# Tuning a minibinder against arsenate reductase

Our starting design was a 63-residue minibinder with three helices, set against an arsenate reductase from Fulvivirga.

Target sequence: MMVKDNEILFIYNPTSIKDREALAYANSLKHYKVKEYDVTKQVPTKRQLAELSEKLGVGIHSLVNHKSETYIEKYQHADLDRDDLLKAIVKSPSIIKTPIAEFKNTAEFVDSTYEFIKKDMKNK

Starting binder: SKREYYIAQLIEIFDALGMPPSDKKEMEEEIKTLDEEELKEYVERFLKNLPDVQEIRREDKNQ

Modelled complex:
């Protein structure tokens, strides 16, 4: 995805209170313009997911929230290979592990709002 | 001073965001590297978003 030097693409699920709270605080960051990516309104393509996994430094399995209800119900019993996982995510974007902050050349999971903001303050 | 006020406000915000007690000293040192204008901007941006966060948390409690 095309993300400029001064931008964050904030990839989130609006049904998640954690994600909405993290997004609200991400808009407090002074060094970046935050762009919202609602996974329930815009389904990522397989290419976008592959690029995102590269930026995160993880495999496709790590893009999946294995505790999500949809994953447990529909996918946890299947031994899905990489291509099947990509198809599953595109079909069921609610299984994406969110929120994710995507930068121009890197990305990170936002597991903690505090840790995310702490990192921004240290980056001059 | 206004600088000391903004430092105190940021610490309170980070406490609310879940700053571990073990981080507090390091965070205070990091905050002290910011000038007054940077401190003011962070505090004002966080306060601007605070009502949205409180509304989200009320929805969670009502669920």

The binder's third helix lay along the target's stretch from I17 to K30, while its first two helices and their connecting loop covered the target's Y114 to K122. Every structure and outcome here was computed by a predictive model, with no experimental check.

Each variant was built on the best design so far, which we'll call the baseline. Changes always refer to the binder.

## N49F and R57M

The binder's N49 hydrogen-bonded to the target's S28 and A24 backbone, and R57 formed a salt bridge with the target's E21. When both changes were introduced, the predicted complex was weaker. F49 rested on the target's N27 and S28, and M57 only grazed E21. Losing those polar bonds probably hurt, though we can't apportion the cost.

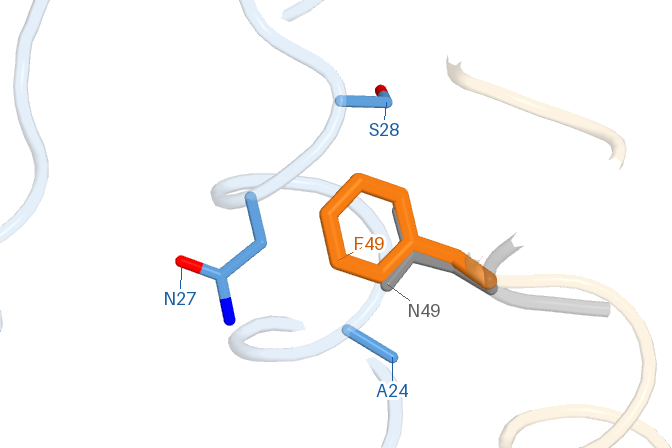
N49F beside the target's A24, N27 and S28, with the old side chain gray, the new one orange and target residues blue. Throughout, dashed lines are the polar contacts of just the one model drawn; the text follows the consensus of the predictions, so the two can differ.

## E26D

The binder's E26 made a salt bridge with the target's K122. Carrying E26D, the modelled complex appeared about as stable as the baseline. The shorter aspartate held no lasting contact, so that bridge seemed dispensable.

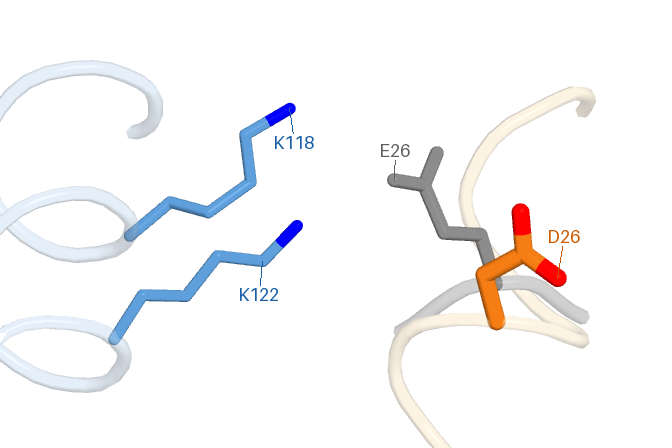
E26D with the target's K118 and K122.

## Y42F

The binder's Y42 lay against the target's K30 and M121 and hydrogen-bonded to D120. The Y42F variant was predicted to be a worse binder than the baseline. F42 still touched the target's D120 and M121, but without a hydroxyl it lost the hydrogen bond, the likely cost.

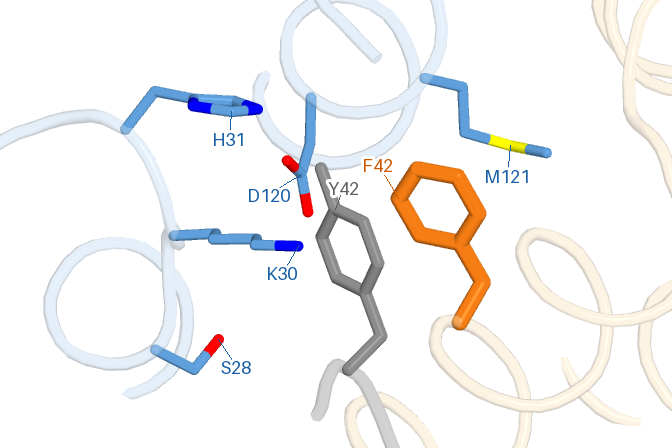
Y42F with the target's K30, D120 and M121.

## L17S

The binder's L17 touched the target's Y25 and Y114. With L17S introduced, predicted binding was little different. Serine reached both tyrosines too, suggesting that a large hydrophobic group was unnecessary here.

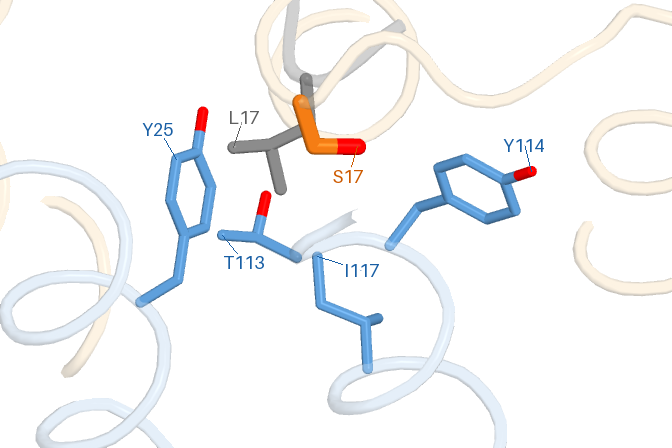
L17S with the target's Y25 and Y114.

## E30I, V43L and D52A

The binder's E30 leaned on the target's K122, V43 had no regular partner, and D52 brushed the target's A24. Carrying all three changes, the modelled complex appeared more stable, and this became the baseline.

I30 spread across the target's K118, M121 and K122, while L43 and A52 stayed largely uninvolved. Isoleucine plausibly suited the methionine and the lysines' hydrocarbon stems, but no variant isolated it. Elsewhere, the binder's F14 lost its contacts.

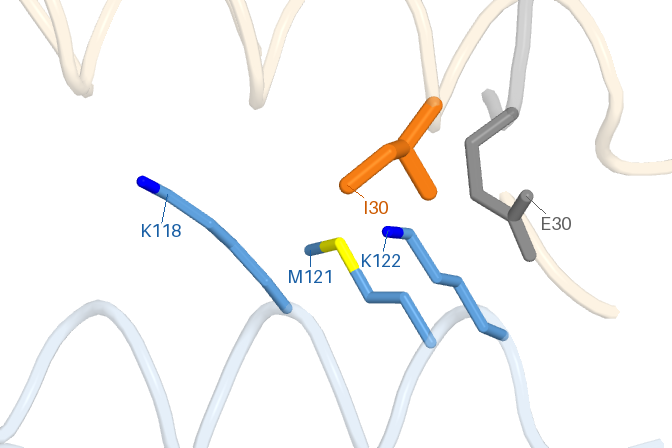
E30I with the target's K118, M121 and K122.

## F46W

The binder's F46 sat against the target's S28, I117 and M121. The F46W variant was predicted to bind about as well as the baseline. Tryptophan kept the target's I117 and M121 and traded S28 for Y25, so a larger ring apparently fitted without adding much.

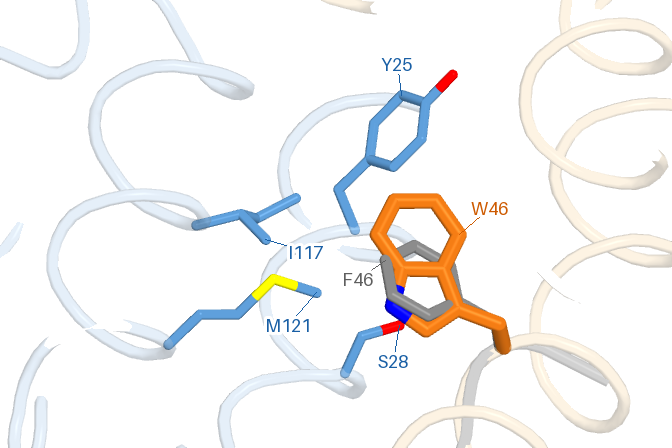
F46W with the target's Y25, S28, I117 and M121.

## L17A, L34Y and Y42F

The binder's L17 touched the target's Y25, L34 skimmed M121, and Y42 hydrogen-bonded to D120 and the backbone of D120 and M121. When these changes were introduced, the computed complex was weaker. A17 shifted to the target's Y114, and Y34 gained packing on M121 and K124 plus a backbone hydrogen bond to M121. Those gains probably couldn't repay the missing hydroxyl at position 42.

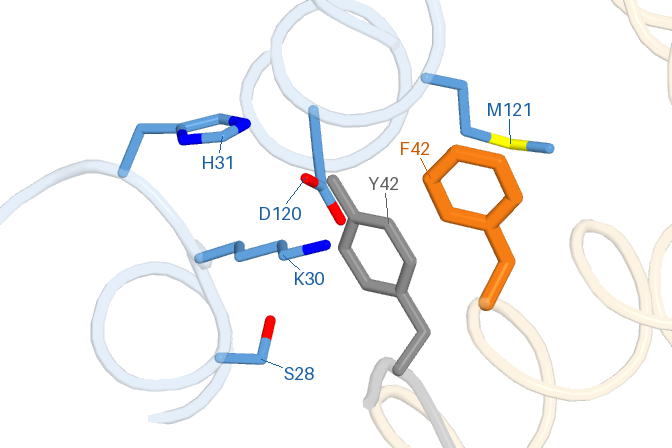
Y42F with the target's K30, D120 and M121.

## D23T

The binder's D23 touched the target's Y114 and paired with K118, but also sat near the like-charged E115. Carrying D23T, the predicted complex appeared about as stable as the baseline. Threonine kept only the target's Y114. Perhaps losing an attraction and a repulsion together roughly cancelled out.

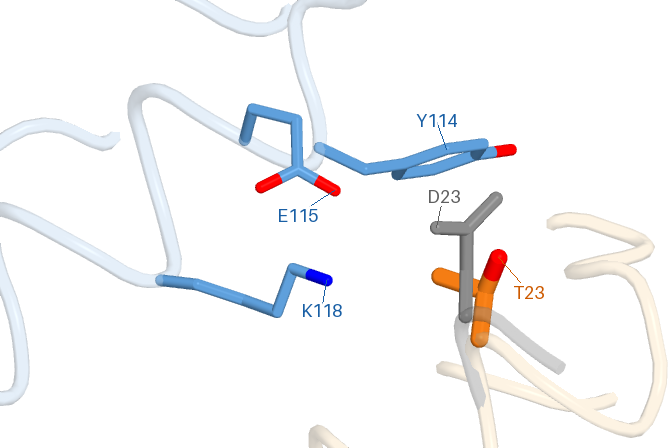
D23T with the target's Y114, E115 and K118.

## F46Q and E59W

The binder's F46 covered the target's S28, I117 and M121, and E59 formed a salt bridge with R20. This variant was predicted to be a far worse binder. It could not be placed reliably on the target, so we can't read new contacts. Putting a polar group against a hydrophobic patch, losing the charge pair, or both could have been responsible.

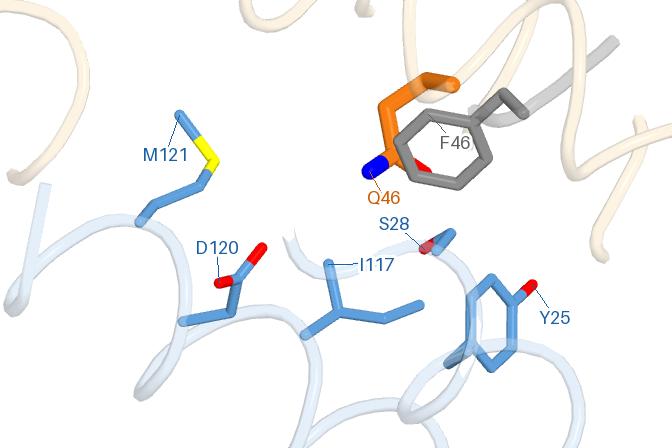
F46Q with the target's S28, I117 and M121.

## N49T

The binder's N49 now hydrogen-bonded to the target's S28 and N27 backbone. When N49T was introduced, the predicted complex was far tighter, and we had a new baseline. Threonine nestled against the target's Y25. Its short, branched side chain may have fitted the helix surface more closely, though one new contact hardly explains so large a gain.

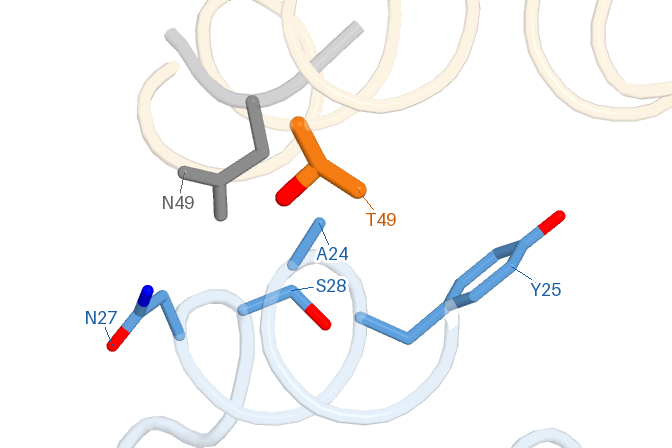
N49T with the target's A24, Y25, N27 and S28.

## M27I and R45L

The binder's M27 touched the target's I117, K118 and M121. R45 lay along the target's S28 to K30, hydrogen-bonding to the backbone of N27 and L29. Carrying both changes, the modelled complex appeared more stable, and both were kept.

I27 met the target's Y114, K118 and M121, while L45 covered S28 and K30 without the hydrogen bonds. Compact hydrophobic packing may have helped, as might removing a positive charge beside the target's K30, but the two changes can't be credited separately.

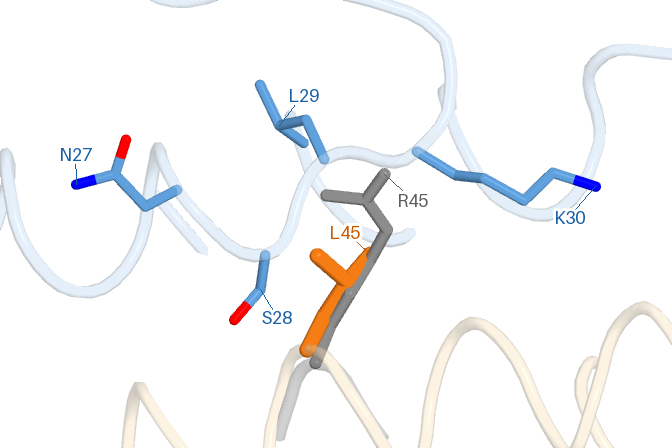
R45L with the target's N27, S28, L29 and K30.

## I30W

The binder's I30 contacted the target's K118, M121 and K122. The I30W variant was predicted to bind far worse than the baseline. Tryptophan touched the target's D120 and M121 but neither lysine, and the binder's I27 lost its hold on the target's Y114 and M121. The ring was probably too bulky and disturbed its neighbors.

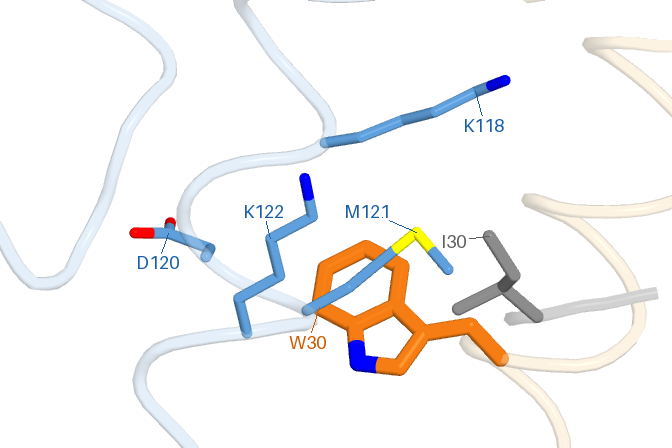
I30W with the target's K118, D120, M121 and K122.

## E41D, L45R and T49Q

The binder's E41 paired with the target's K30, and L45 covered S28 and K30. T49 touched the target's Y25 and, in this baseline, hydrogen-bonded to S28 and the A24 backbone. With the three changes introduced, the computed complex was far weaker.

D41 scarcely reached the target's K30, R45 regained a backbone hydrogen bond to L29, and Q49 touched A24 and N27 without threonine's bonds. Both the shortened acid and the lengthened residue at 49 may have been mismatched in reach.

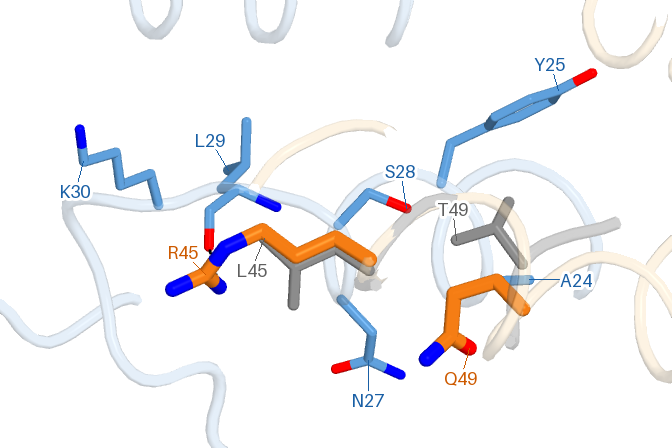
L45R and T49Q with the target's A24, Y25 and N27 through K30.

## Y42F with I27, I30, L45 and T49 in place

The binder's Y42 still hydrogen-bonded to the target's D120 and the backbone of D120 and M121. Carrying Y42F alone, the predicted complex appeared far less stable than the baseline. The ring kept its packing on the target's K30 and M121, which pointed strongly to the hydroxyl as the missing piece.

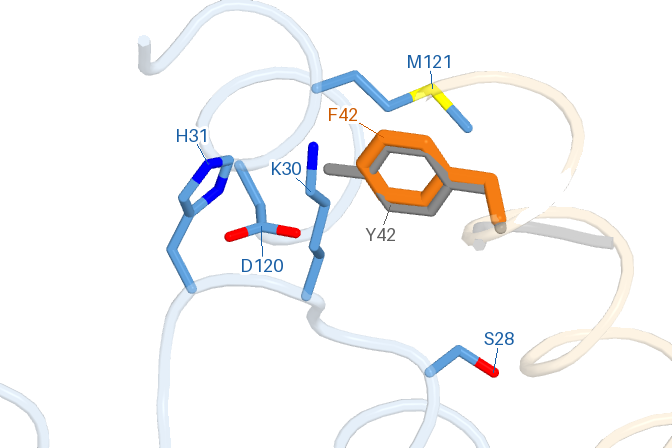
Y42F with the target's K30, D120 and M121.

## D23F, L45E and D60Q

The binder's D23 touched the target's Y114 and paired with K118, L45 covered S28 and K30, and D60 touched I17. This variant was predicted to be a far worse binder. F23 met the target's Y114, I117 and K118, E45 kept only S28, and Q60 stayed on I17. The binder's I27 and T49 also lost contacts. Crowding at 23 or poorer packing at 45 could explain it.

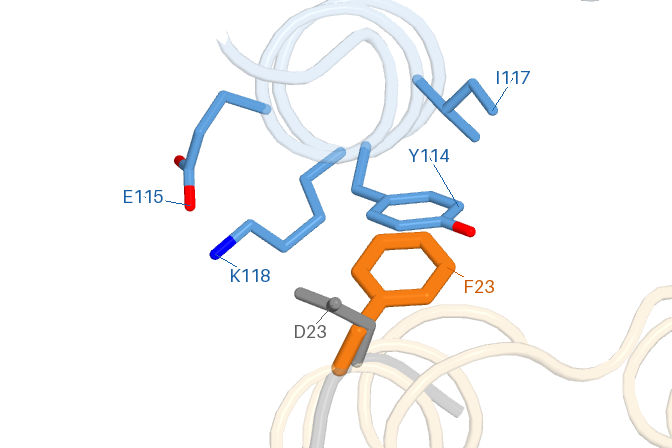
D23F with the target's Y114, E115, I117 and K118.

## K48V

The binder's K48 had no consistent contact with the target. When K48V was introduced, predicted binding was essentially unchanged. Valine found no partner either, as we'd expect outside the interface.

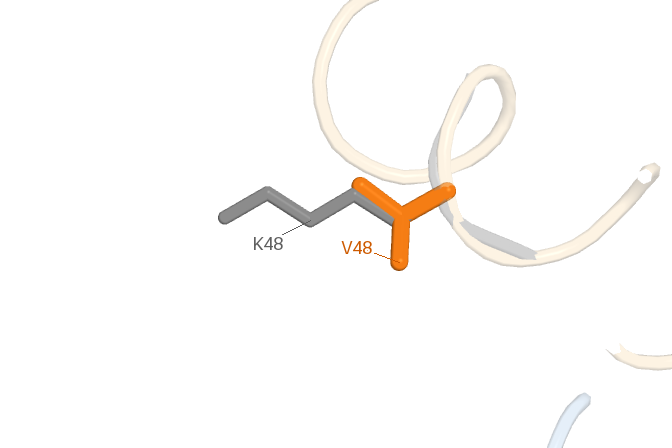
K48V, with no target residue near enough to draw.

## L17I, D35T and Y42F

The binder's L17 touched the target's Y25, D35 had no regular partner, and Y42 hydrogen-bonded to D120 and M121. Carrying these changes, the modelled complex appeared less stable than the baseline. I17 moved to the target's Y114, T35 remained uninvolved, and F42 packed on D120 and M121 without hydrogen bonds. Given the variants with Y42F alone, the lost hydroxyl was the likeliest cause.

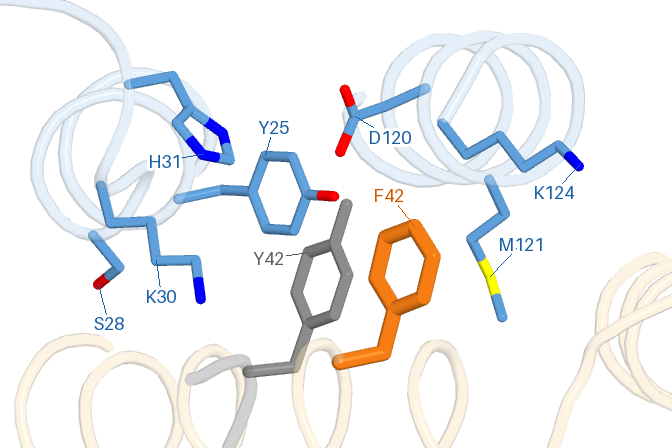
Y42F with the target's K30, D120 and M121.

## What this target wants

The best design carried M27I, E30I, V43L, R45L, N49T and D52A. It had a confidently modelled interface and was predicted to bind far better than the start.

Final binder: SKREYYIAQLIEIFDALGMPPSDKKEIEEIIKTLDEEELKEYLELFLKTLPAVQEIRREDKNQ

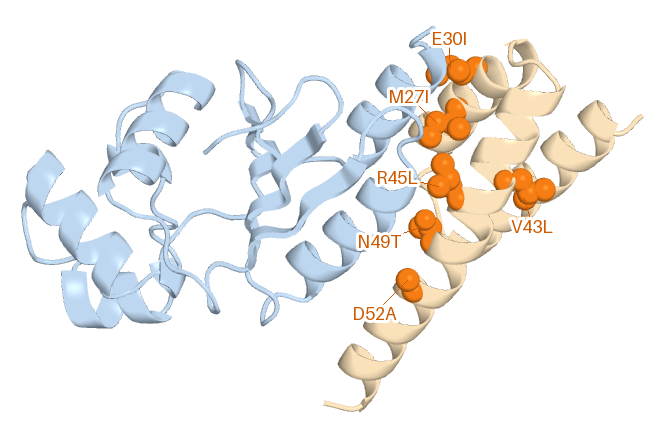
The final complex, with the target pale blue, the binder pale orange and the changed side chains as orange spheres.

The predictions favored two polar anchors on the binder: tyrosine at 42, bonding to the target's D120 and M121, and a small threonine at 49, against the target's A24, Y25 and S28. Around them they favored medium-sized hydrophobic residues, though these arrived in combinations: isoleucines at 27 and 30 over the target's K118 and M121, and leucine at 45 over S28 and K30. At 46, either phenylalanine or tryptophan served against the target's I117.

The binder's E41, R57 and E59 retained salt bridges to the target's K30, E21 and R20, although none was tested alone. Positions 17, 23, 26 and 48 each tolerated a substitution. The predictions argued most clearly against removing the hydroxyl at 42 or putting tryptophan at 30 and, less directly, against larger residues at 49 or a polar one at 46.